# Mutating a nanobody against ribosomal protein L22

The target is 60S ribosomal protein L22 from Candidatus Bathyarchaeota.

Target sequence: MEITVDASELKDEGKEVIQGLADFMKEKTRAEVTNESNKVKVKGETITVTKKYLRVLVKKYLHKAELKEYYRVISGDEDTLKIKERKIEED

Starting nanobody, numbered sequentially along the chain: EVQLVESGGGLVQTGGSLRLSCTASGSNIIFDKMGWYRQVPGTQYELVAGITLGGSANYEDSVKGRFTISRDNAKNTLYLQMNSLKPEDTGMYYCAGFSDEYNQLSWGQGTQVTVSS

Modelled complex:
Amino acid sequence: MEITVDASELKDEGKEVIQGLADFMKEKTRAEVTNESNKVKVKGETITVTKKYLRVLVKKYLHKAELKEYYRVISGDEDTLKIKERKIEED
Amino acid sequence: EVQLVESGGGLVQTGGSLRLSCTASGSNIIFDKMGWYRQVPGTQYELVAGITLGGSANYEDSVKGRFTISRDNAKNTLYLQMNSLKPEDTGMYYCAGFSDEYNQLSWGQGTQVTVSS
Repeated sequence: MEITVDASELKDEGKEVIQGLADFMKEKTRAEVTNESNKVKVKGETITVTKKYLRVLVKKYLHKAELKEYYRVISGDEDTLKIKERKIEED
Repeated sequence: EVQLVESGGGLVQTGGSLRLSCTASGSNIIFDKMGWYRQVPGTQYELVAGITLGGSANYEDSVKGRFTISRDNAKNTLYLQMNSLKPEDTGMYYCAGFSDEYNQLSWGQGTQVTVSS
């Protein structure tokens, strides 16, 4: 099972922020985690690698990094989560 | 917070057996999936065997036929029977449990298994 967290919209926060996300997810899941082109890929068996659990981990990381007010996590295409910048006004 | 505590590791000769146990403490969390992972320091963690609440088990190919995972849901305890041990089975063995209700993954601190030739 491989799930991708698309962190492309975090690029302006710095490479350290995206790498921090990758390190946090590796620590928590003990899965294989890579960070390439602002996409954090988590590969492992289903006990640790699920969209439901990884969504929670990304939210926890955004809170830890004091970014929760500026970004949210949404579901993307198959096996993808996306970090999206929050809008001032959404209709 | 739940804590998982492993026991049963040790030093054993090739061809020997060990039985690992893992007990959850500090909470009444029910784990929908549990498993045993192993790691030789400096390498990736490897899922050795997993088991669902309903008892469905899966194994890594290298341990099939030699290892048996089981669980006692009433005691909230996970077991791994390891037979016909080989030196390549040497590593730190970790218990993991995932609760769907709390969307929570818990890890134990590990128990060392060393298989001598």

All structures and binding effects here are computed rather than measured, and may be mistaken.

## Step 1: Ala96Leu

Is the nanobody's Ala96Leu variant expected to keep, gain or lose binding?

Result: Likely to gain binding, and it becomes the incumbent. Ala96, at the base of CDR3, only grazes target Ile47, whereas leucine packs against it. The longer hydrophobic side chain probably buries more of the isoleucine.

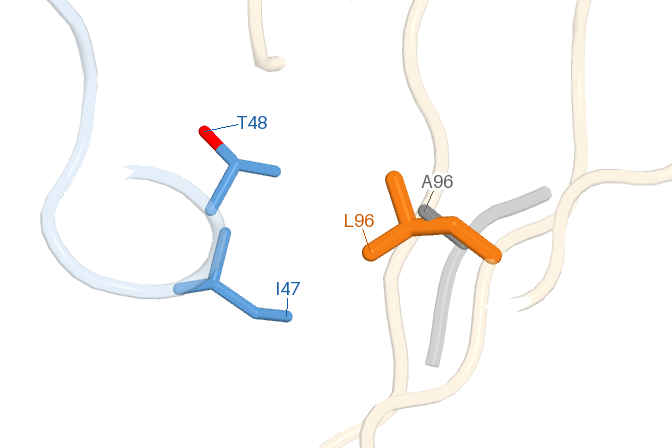
Ala96Leu beside target Ile47 and Thr48, with the old side chain gray, the new one orange and target residues blue. These views use one predicted model apiece and draw its polar contacts as dashes; some don't hold up in repeat predictions, and the text doesn't count them.

## Step 2: Asn103Thr

Is Asn103Thr expected to enhance or reduce affinity?

Result: Expected to enhance it greatly, so it is carried forward. In CDR3, Asn103 rests against target Lys52 and Val56. Threonine keeps both contacts and adds target Tyr53. Its methyl group may suit the nonpolar parts of this helical patch better than an amide does.

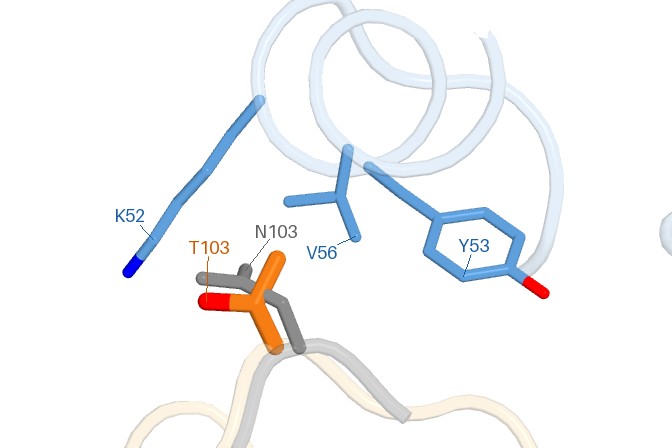
Asn103Thr with target Lys52, Tyr53 and Val56.

## Step 3: Leu96Ala, Phe98Met, Asp100Glu

With Leu96Ala, Phe98Met and Asp100Glu in CDR3, is the nanobody predicted to hold on as well as before?

Result: Yes, and even better, making this the incumbent. Restoring Ala96 gives up its contact with target Ile47, but flexible Met98 reaches that residue while keeping phenylalanine's contact with target Tyr53. Glu100 retains a backbone hydrogen bond with target Lys52, and binder Lys33 gains a hydrogen bond to target Thr46. Methionine may take over leucine's role, though this step cannot separate the mutations.

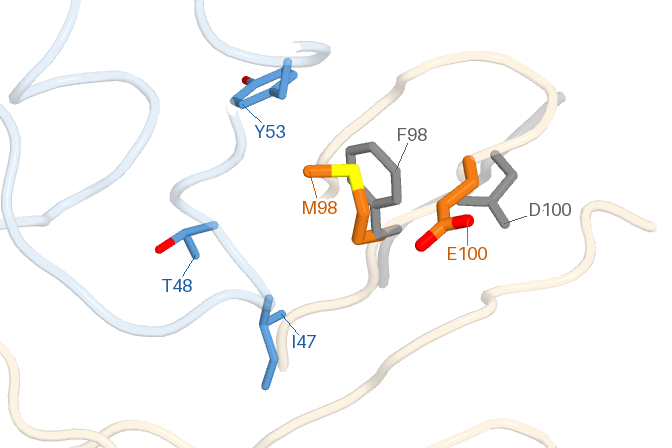
Phe98Met and Asp100Glu with target Ile47, Thr48 and Tyr53.

## Step 4: Lys33Tyr, Gly35Pro, Leu105Phe

Is a variant with Lys33Tyr, Gly35Pro and Leu105Phe likely to keep, gain or lose binding?

Result: Likely to lose a great deal, so the incumbent stays. In its CDR1, Lys33 contacts target Thr46 and Ile47, and Gly35 grazes that isoleucine. In CDR3, Leu105 lies against target Thr48 and Tyr53. The variant has no reliable modelled placement, and no single mutation can be blamed.

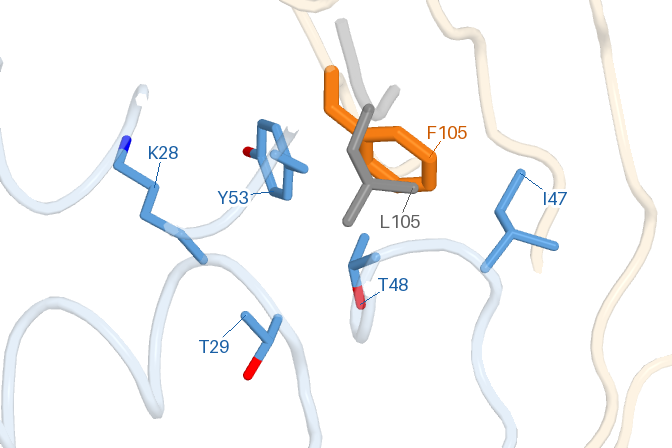
Leu105Phe with target Lys28, Thr29, Ile47, Thr48 and Tyr53.

## Step 5: Leu105Thr

Should Leu105Thr be expected to raise or lower affinity?

Result: Expected to lower it, and Leu105 stays. Threonine still meets target Thr48 and Tyr53 and adds a hydrogen bond to the backbone of target Ile47. Binder Tyr37 and Leu47 also gain contact with that isoleucine, but binder Lys33 loses it. Binder Met98 leaves target Tyr53, and binder Glu100 loses its bond with target Lys52. The new polar contact apparently does not repay this rearrangement.

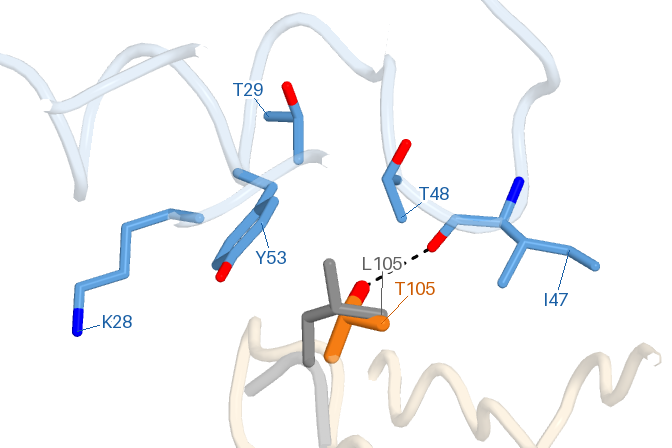
Leu105Thr with target Ile47, Thr48 and Tyr53.

## Step 6: Leu105Ile

Is the Leu105Ile variant predicted to grip as well as the incumbent?

Result: No, far less well, and it is dropped. Isoleucine touches the same target residues, and binder Leu47 gains contact with target Ile47, but binder Met98 again leaves target Tyr53. Branching next to the backbone, shared with threonine, may disturb nearby packing, although the contacts hardly explain so large a loss.

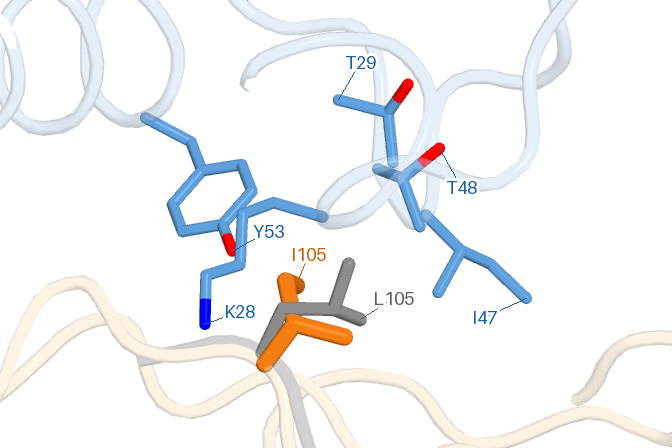
Leu105Ile with target Ile47, Thr48 and Tyr53.

## Step 7: Met98Trp

Would Met98Trp be expected to keep, gain or lose binding?

Result: Likely to lose binding, so Met98 remains. Tryptophan still contacts target Ile47 and Tyr53, and binder Glu100 gains a salt bridge with target Lys52. However, binder Thr103 parts from target Tyr53, perhaps because the bulky ring shifts how CDR3 sits.

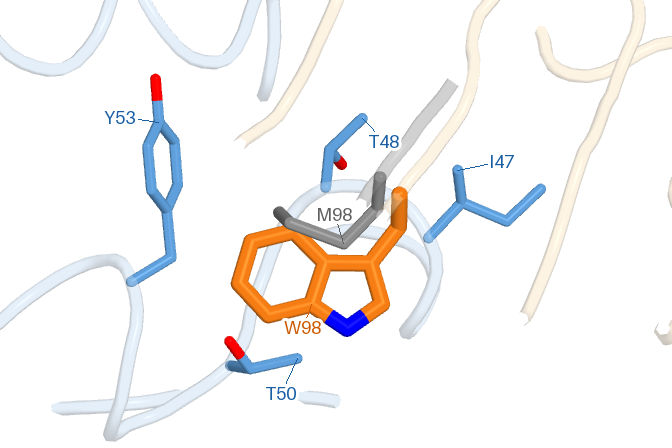
Met98Trp with target Ile47, Thr48, Thr50 and Tyr53.

## Step 8: Gly35Tyr

Is Gly35Tyr expected to be affinity-enhancing or affinity-reducing?

Result: Expected to be strongly reducing, and the incumbent stands. Binder Gly35 sits just within reach of target Ile47. With tyrosine there, no dependable complex emerges, which suggests there is little room for a ring.

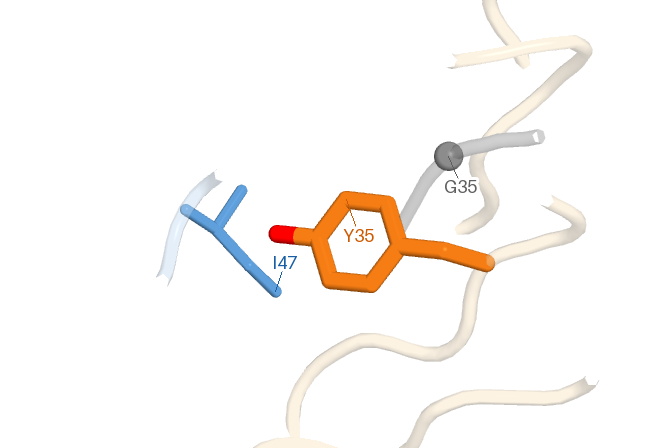
Gly35Tyr with target Ile47.

## Step 9: Gly35Ser

With Gly35Ser, does the modelled nanobody hold on as well as before?

Result: No, much less well, so glycine is kept. Serine likewise only brushes target Ile47. Binder Tyr94 gains contact with target Arg30, but binder Lys33 loses its bond to target Thr46 and binder Trp107 leaves target Thr48. Even a small side chain seems to unsettle the fit against this target loop.

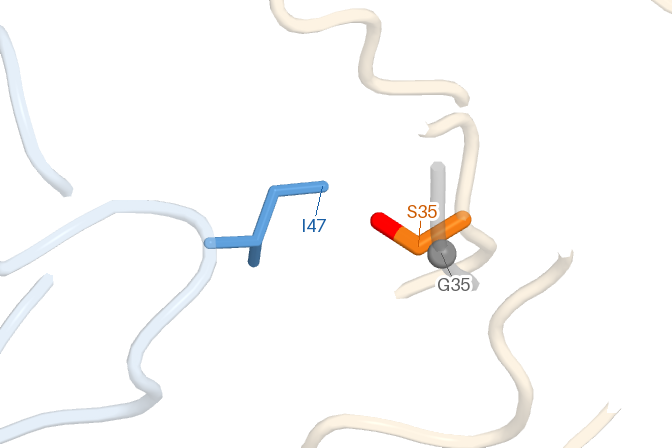
Gly35Ser with target Ile47.

## Step 10: Gly35Phe, Gly50Ala, Leu105Asn

Is binding likely to be kept, gained or lost with Gly35Phe, Gly50Ala and Leu105Asn?

Result: Much is likely to be lost, and none is adopted. Binder Gly35 and CDR2's Gly50 both skim target Ile47 in the incumbent, while the variant cannot be placed with confidence. Crowding that isoleucine could contribute, as could putting a polar amide against target Tyr53.

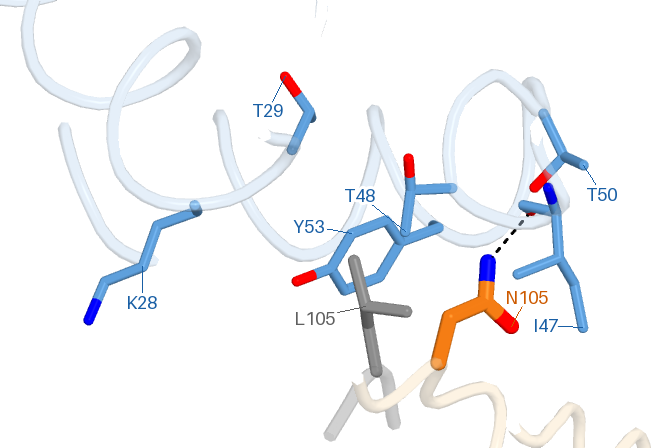
Leu105Asn with target Ile47, Thr48, Thr50 and Tyr53.

## Step 11: Met98Phe

Is the reversion Met98Phe expected to strengthen or weaken affinity?

Result: Expected to weaken it, so methionine stays. Phenylalanine keeps target Tyr53 but misses target Ile47. New contacts from binder Gln44 and Tyr94 to target Glu32 and Arg30 do not compensate, nor does a salt bridge from binder Glu100 to target Lys52. This isolates one mutation from step 3 and suggests that methionine helps by spanning both hydrophobic partners without tryptophan's bulk.

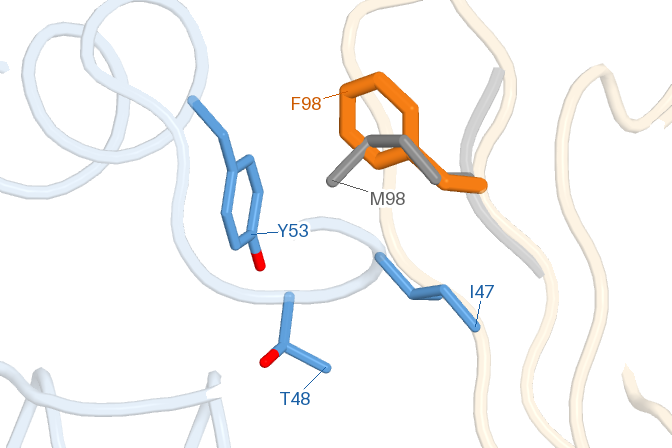
Met98Phe with target Ile47, Thr48 and Tyr53.

## Step 12: Lys33Arg, Met98Phe, Thr103Asn

Is the predicted hold as good with Lys33Arg, Met98Phe and Thr103Asn?

Result: No, it is far weaker, and the incumbent is unchanged. Arg33 keeps the positive charge but loses the hydrogen bond, merely brushing target Thr46, Ile47 and Thr50. Phe98 retains only target Tyr53, and Asn103 only target Val56. Binder Glu100 loses its bond with target Lys52, though binder Gln44 reaches target Glu32. Both reversions fare worse in separate comparisons, so arginine's share is unclear.

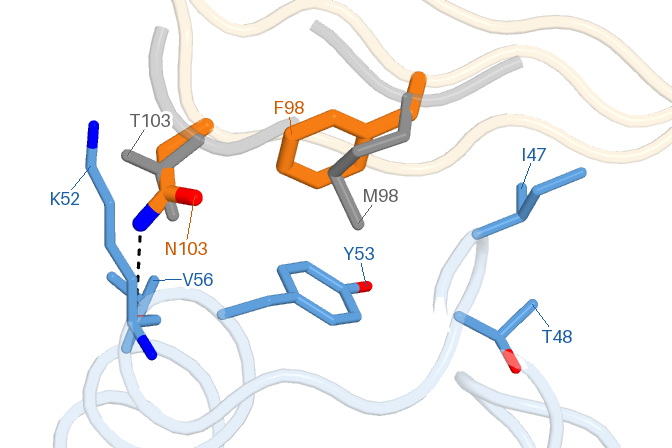
Thr103Asn and Met98Phe with target Ile47, Lys52, Tyr53 and Val56.

## Step 13: Lys33Trp

Is the Lys33Trp variant expected to keep, gain or lose binding?

Result: Likely to lose heavily, and Lys33 is retained. Lysine offers a slim hydrocarbon stem and a polar tip, a plausible match for target Ile47 and Thr46. A rigid indole probably cannot serve both, but the variant's placement is too uncertain to tell.

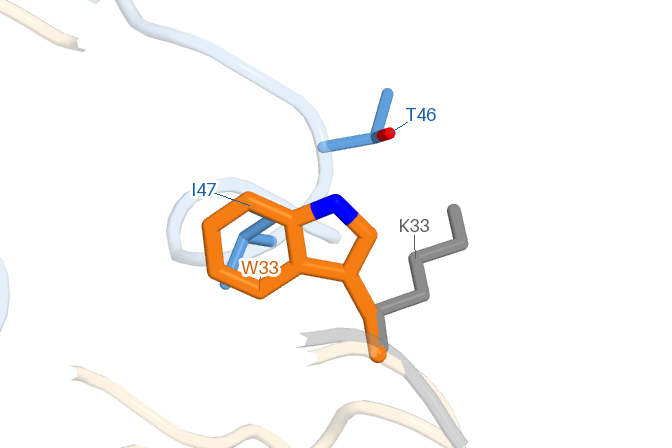
Lys33Trp, laid onto the incumbent's pose, with target Thr46 and Ile47.

## Step 14: Thr52Asn, Met98Phe, Thr103Asn

Are Thr52Asn, Met98Phe and Thr103Asn together expected to enhance or reduce affinity?

Result: Expected to reduce it sharply, so all are discarded. Binder Thr52, in CDR2, has no lasting target contact, and the variant yields no trustworthy complex. The two reversions plausibly weaken packing around target Ile47 and Tyr53, while the effect of Thr52Asn is unresolved.

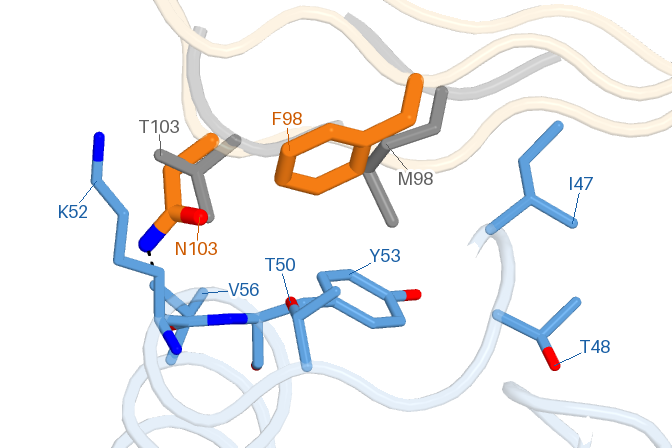
Thr103Asn and Met98Phe with target Ile47, Lys52, Tyr53 and Val56.

## Step 15: Lys33Leu, Gly35Met, Thr103Trp

With Lys33Leu, Gly35Met and Thr103Trp, is the nanobody predicted to hold on as firmly?

Result: No, far less firmly, and the incumbent remains. Leucine cannot make lysine's side-chain bond to target Thr46, methionine adds bulk near target Ile47, and tryptophan may crowd the target helix. With no convincing bound arrangement, any of these could be responsible.

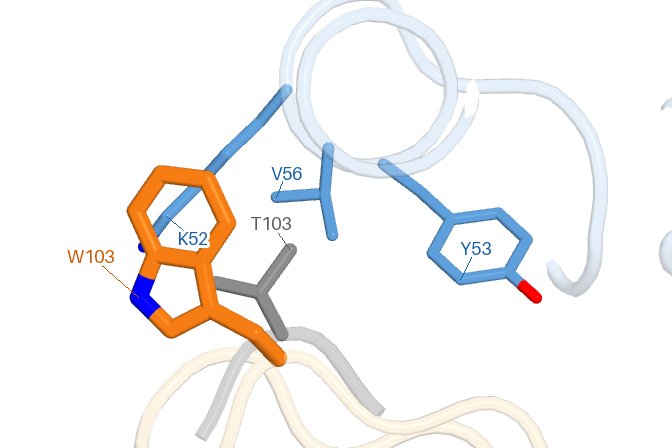
Thr103Trp, laid onto the incumbent's pose, with target Lys52, Tyr53 and Val56.

## Step 16: Leu105Phe

Is Leu105Phe alone likely to keep, gain or lose binding?

Result: Likely to lose a great deal, so leucine stays. Its packing against target Thr48 and Tyr53 gives way to an uncertain placement, perhaps because the ring is too broad. This mutation, also present in step 4, is thus unfavorable even without the CDR1 changes.

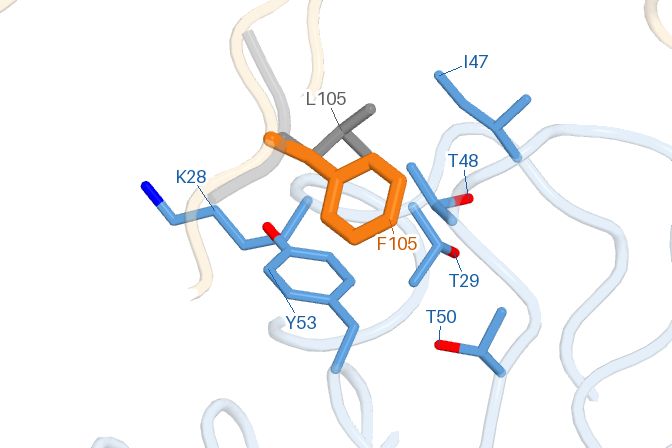
Leu105Phe with target Ile47, Thr48, Thr50 and Tyr53.

## Which design comes out best?

The design from step 3 is predicted to bind far better than the start. It carries Phe98Met, Asp100Glu and Asn103Thr.

Final sequence: EVQLVESGGGLVQTGGSLRLSCTASGSNIIFDKMGWYRQVPGTQYELVAGITLGGSANYEDSVKGRFTISRDNAKNTLYLQMNSLKPEDTGMYYCAGMSEEYTQLSWGQGTQVTVSS

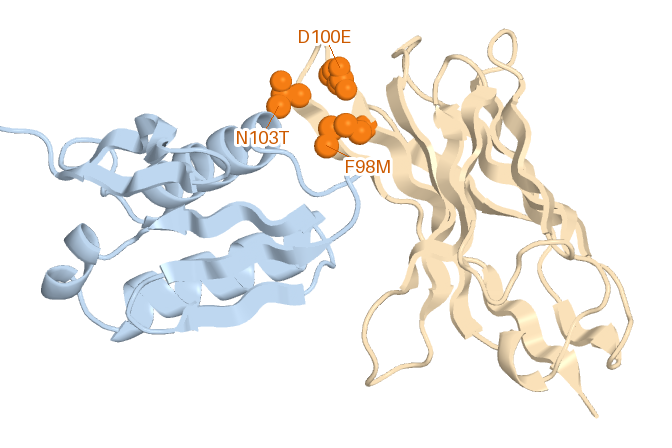
The final complex, with the target pale blue, the binder pale orange and side chains that differ from the start as orange spheres.

## What does this target want from a binder?

The predictions favor closely fitted packing around target Ile47 and Tyr53. In CDR3, that means flexible, hydrophobic Met98 spanning both, compact Thr103 against the target helix, and Leu105 on target Thr48 and Tyr53. Binder Glu100 adds a backbone hydrogen bond, though its mutation is never tested alone. In CDR1, they favor slender Lys33 bonding to target Thr46, and no side chain at position 35.

The binder's framework completes the modelled interface: Tyr37, Tyr45 and Leu47 meet target Thr48, Arg30 and Glu45 respectively. Binder Trp107 bonds to the backbone of target Lys28 and rests on target Arg30 and Thr48.

The predictions disfavor tryptophan at binder position 33, aromatic rings at 35, 98 and 105, and even modest changes such as Gly35Ser, Leu105Ile and Leu105Thr. Here they favor preserving the packing over trading it for a new hydrogen bond or salt bridge.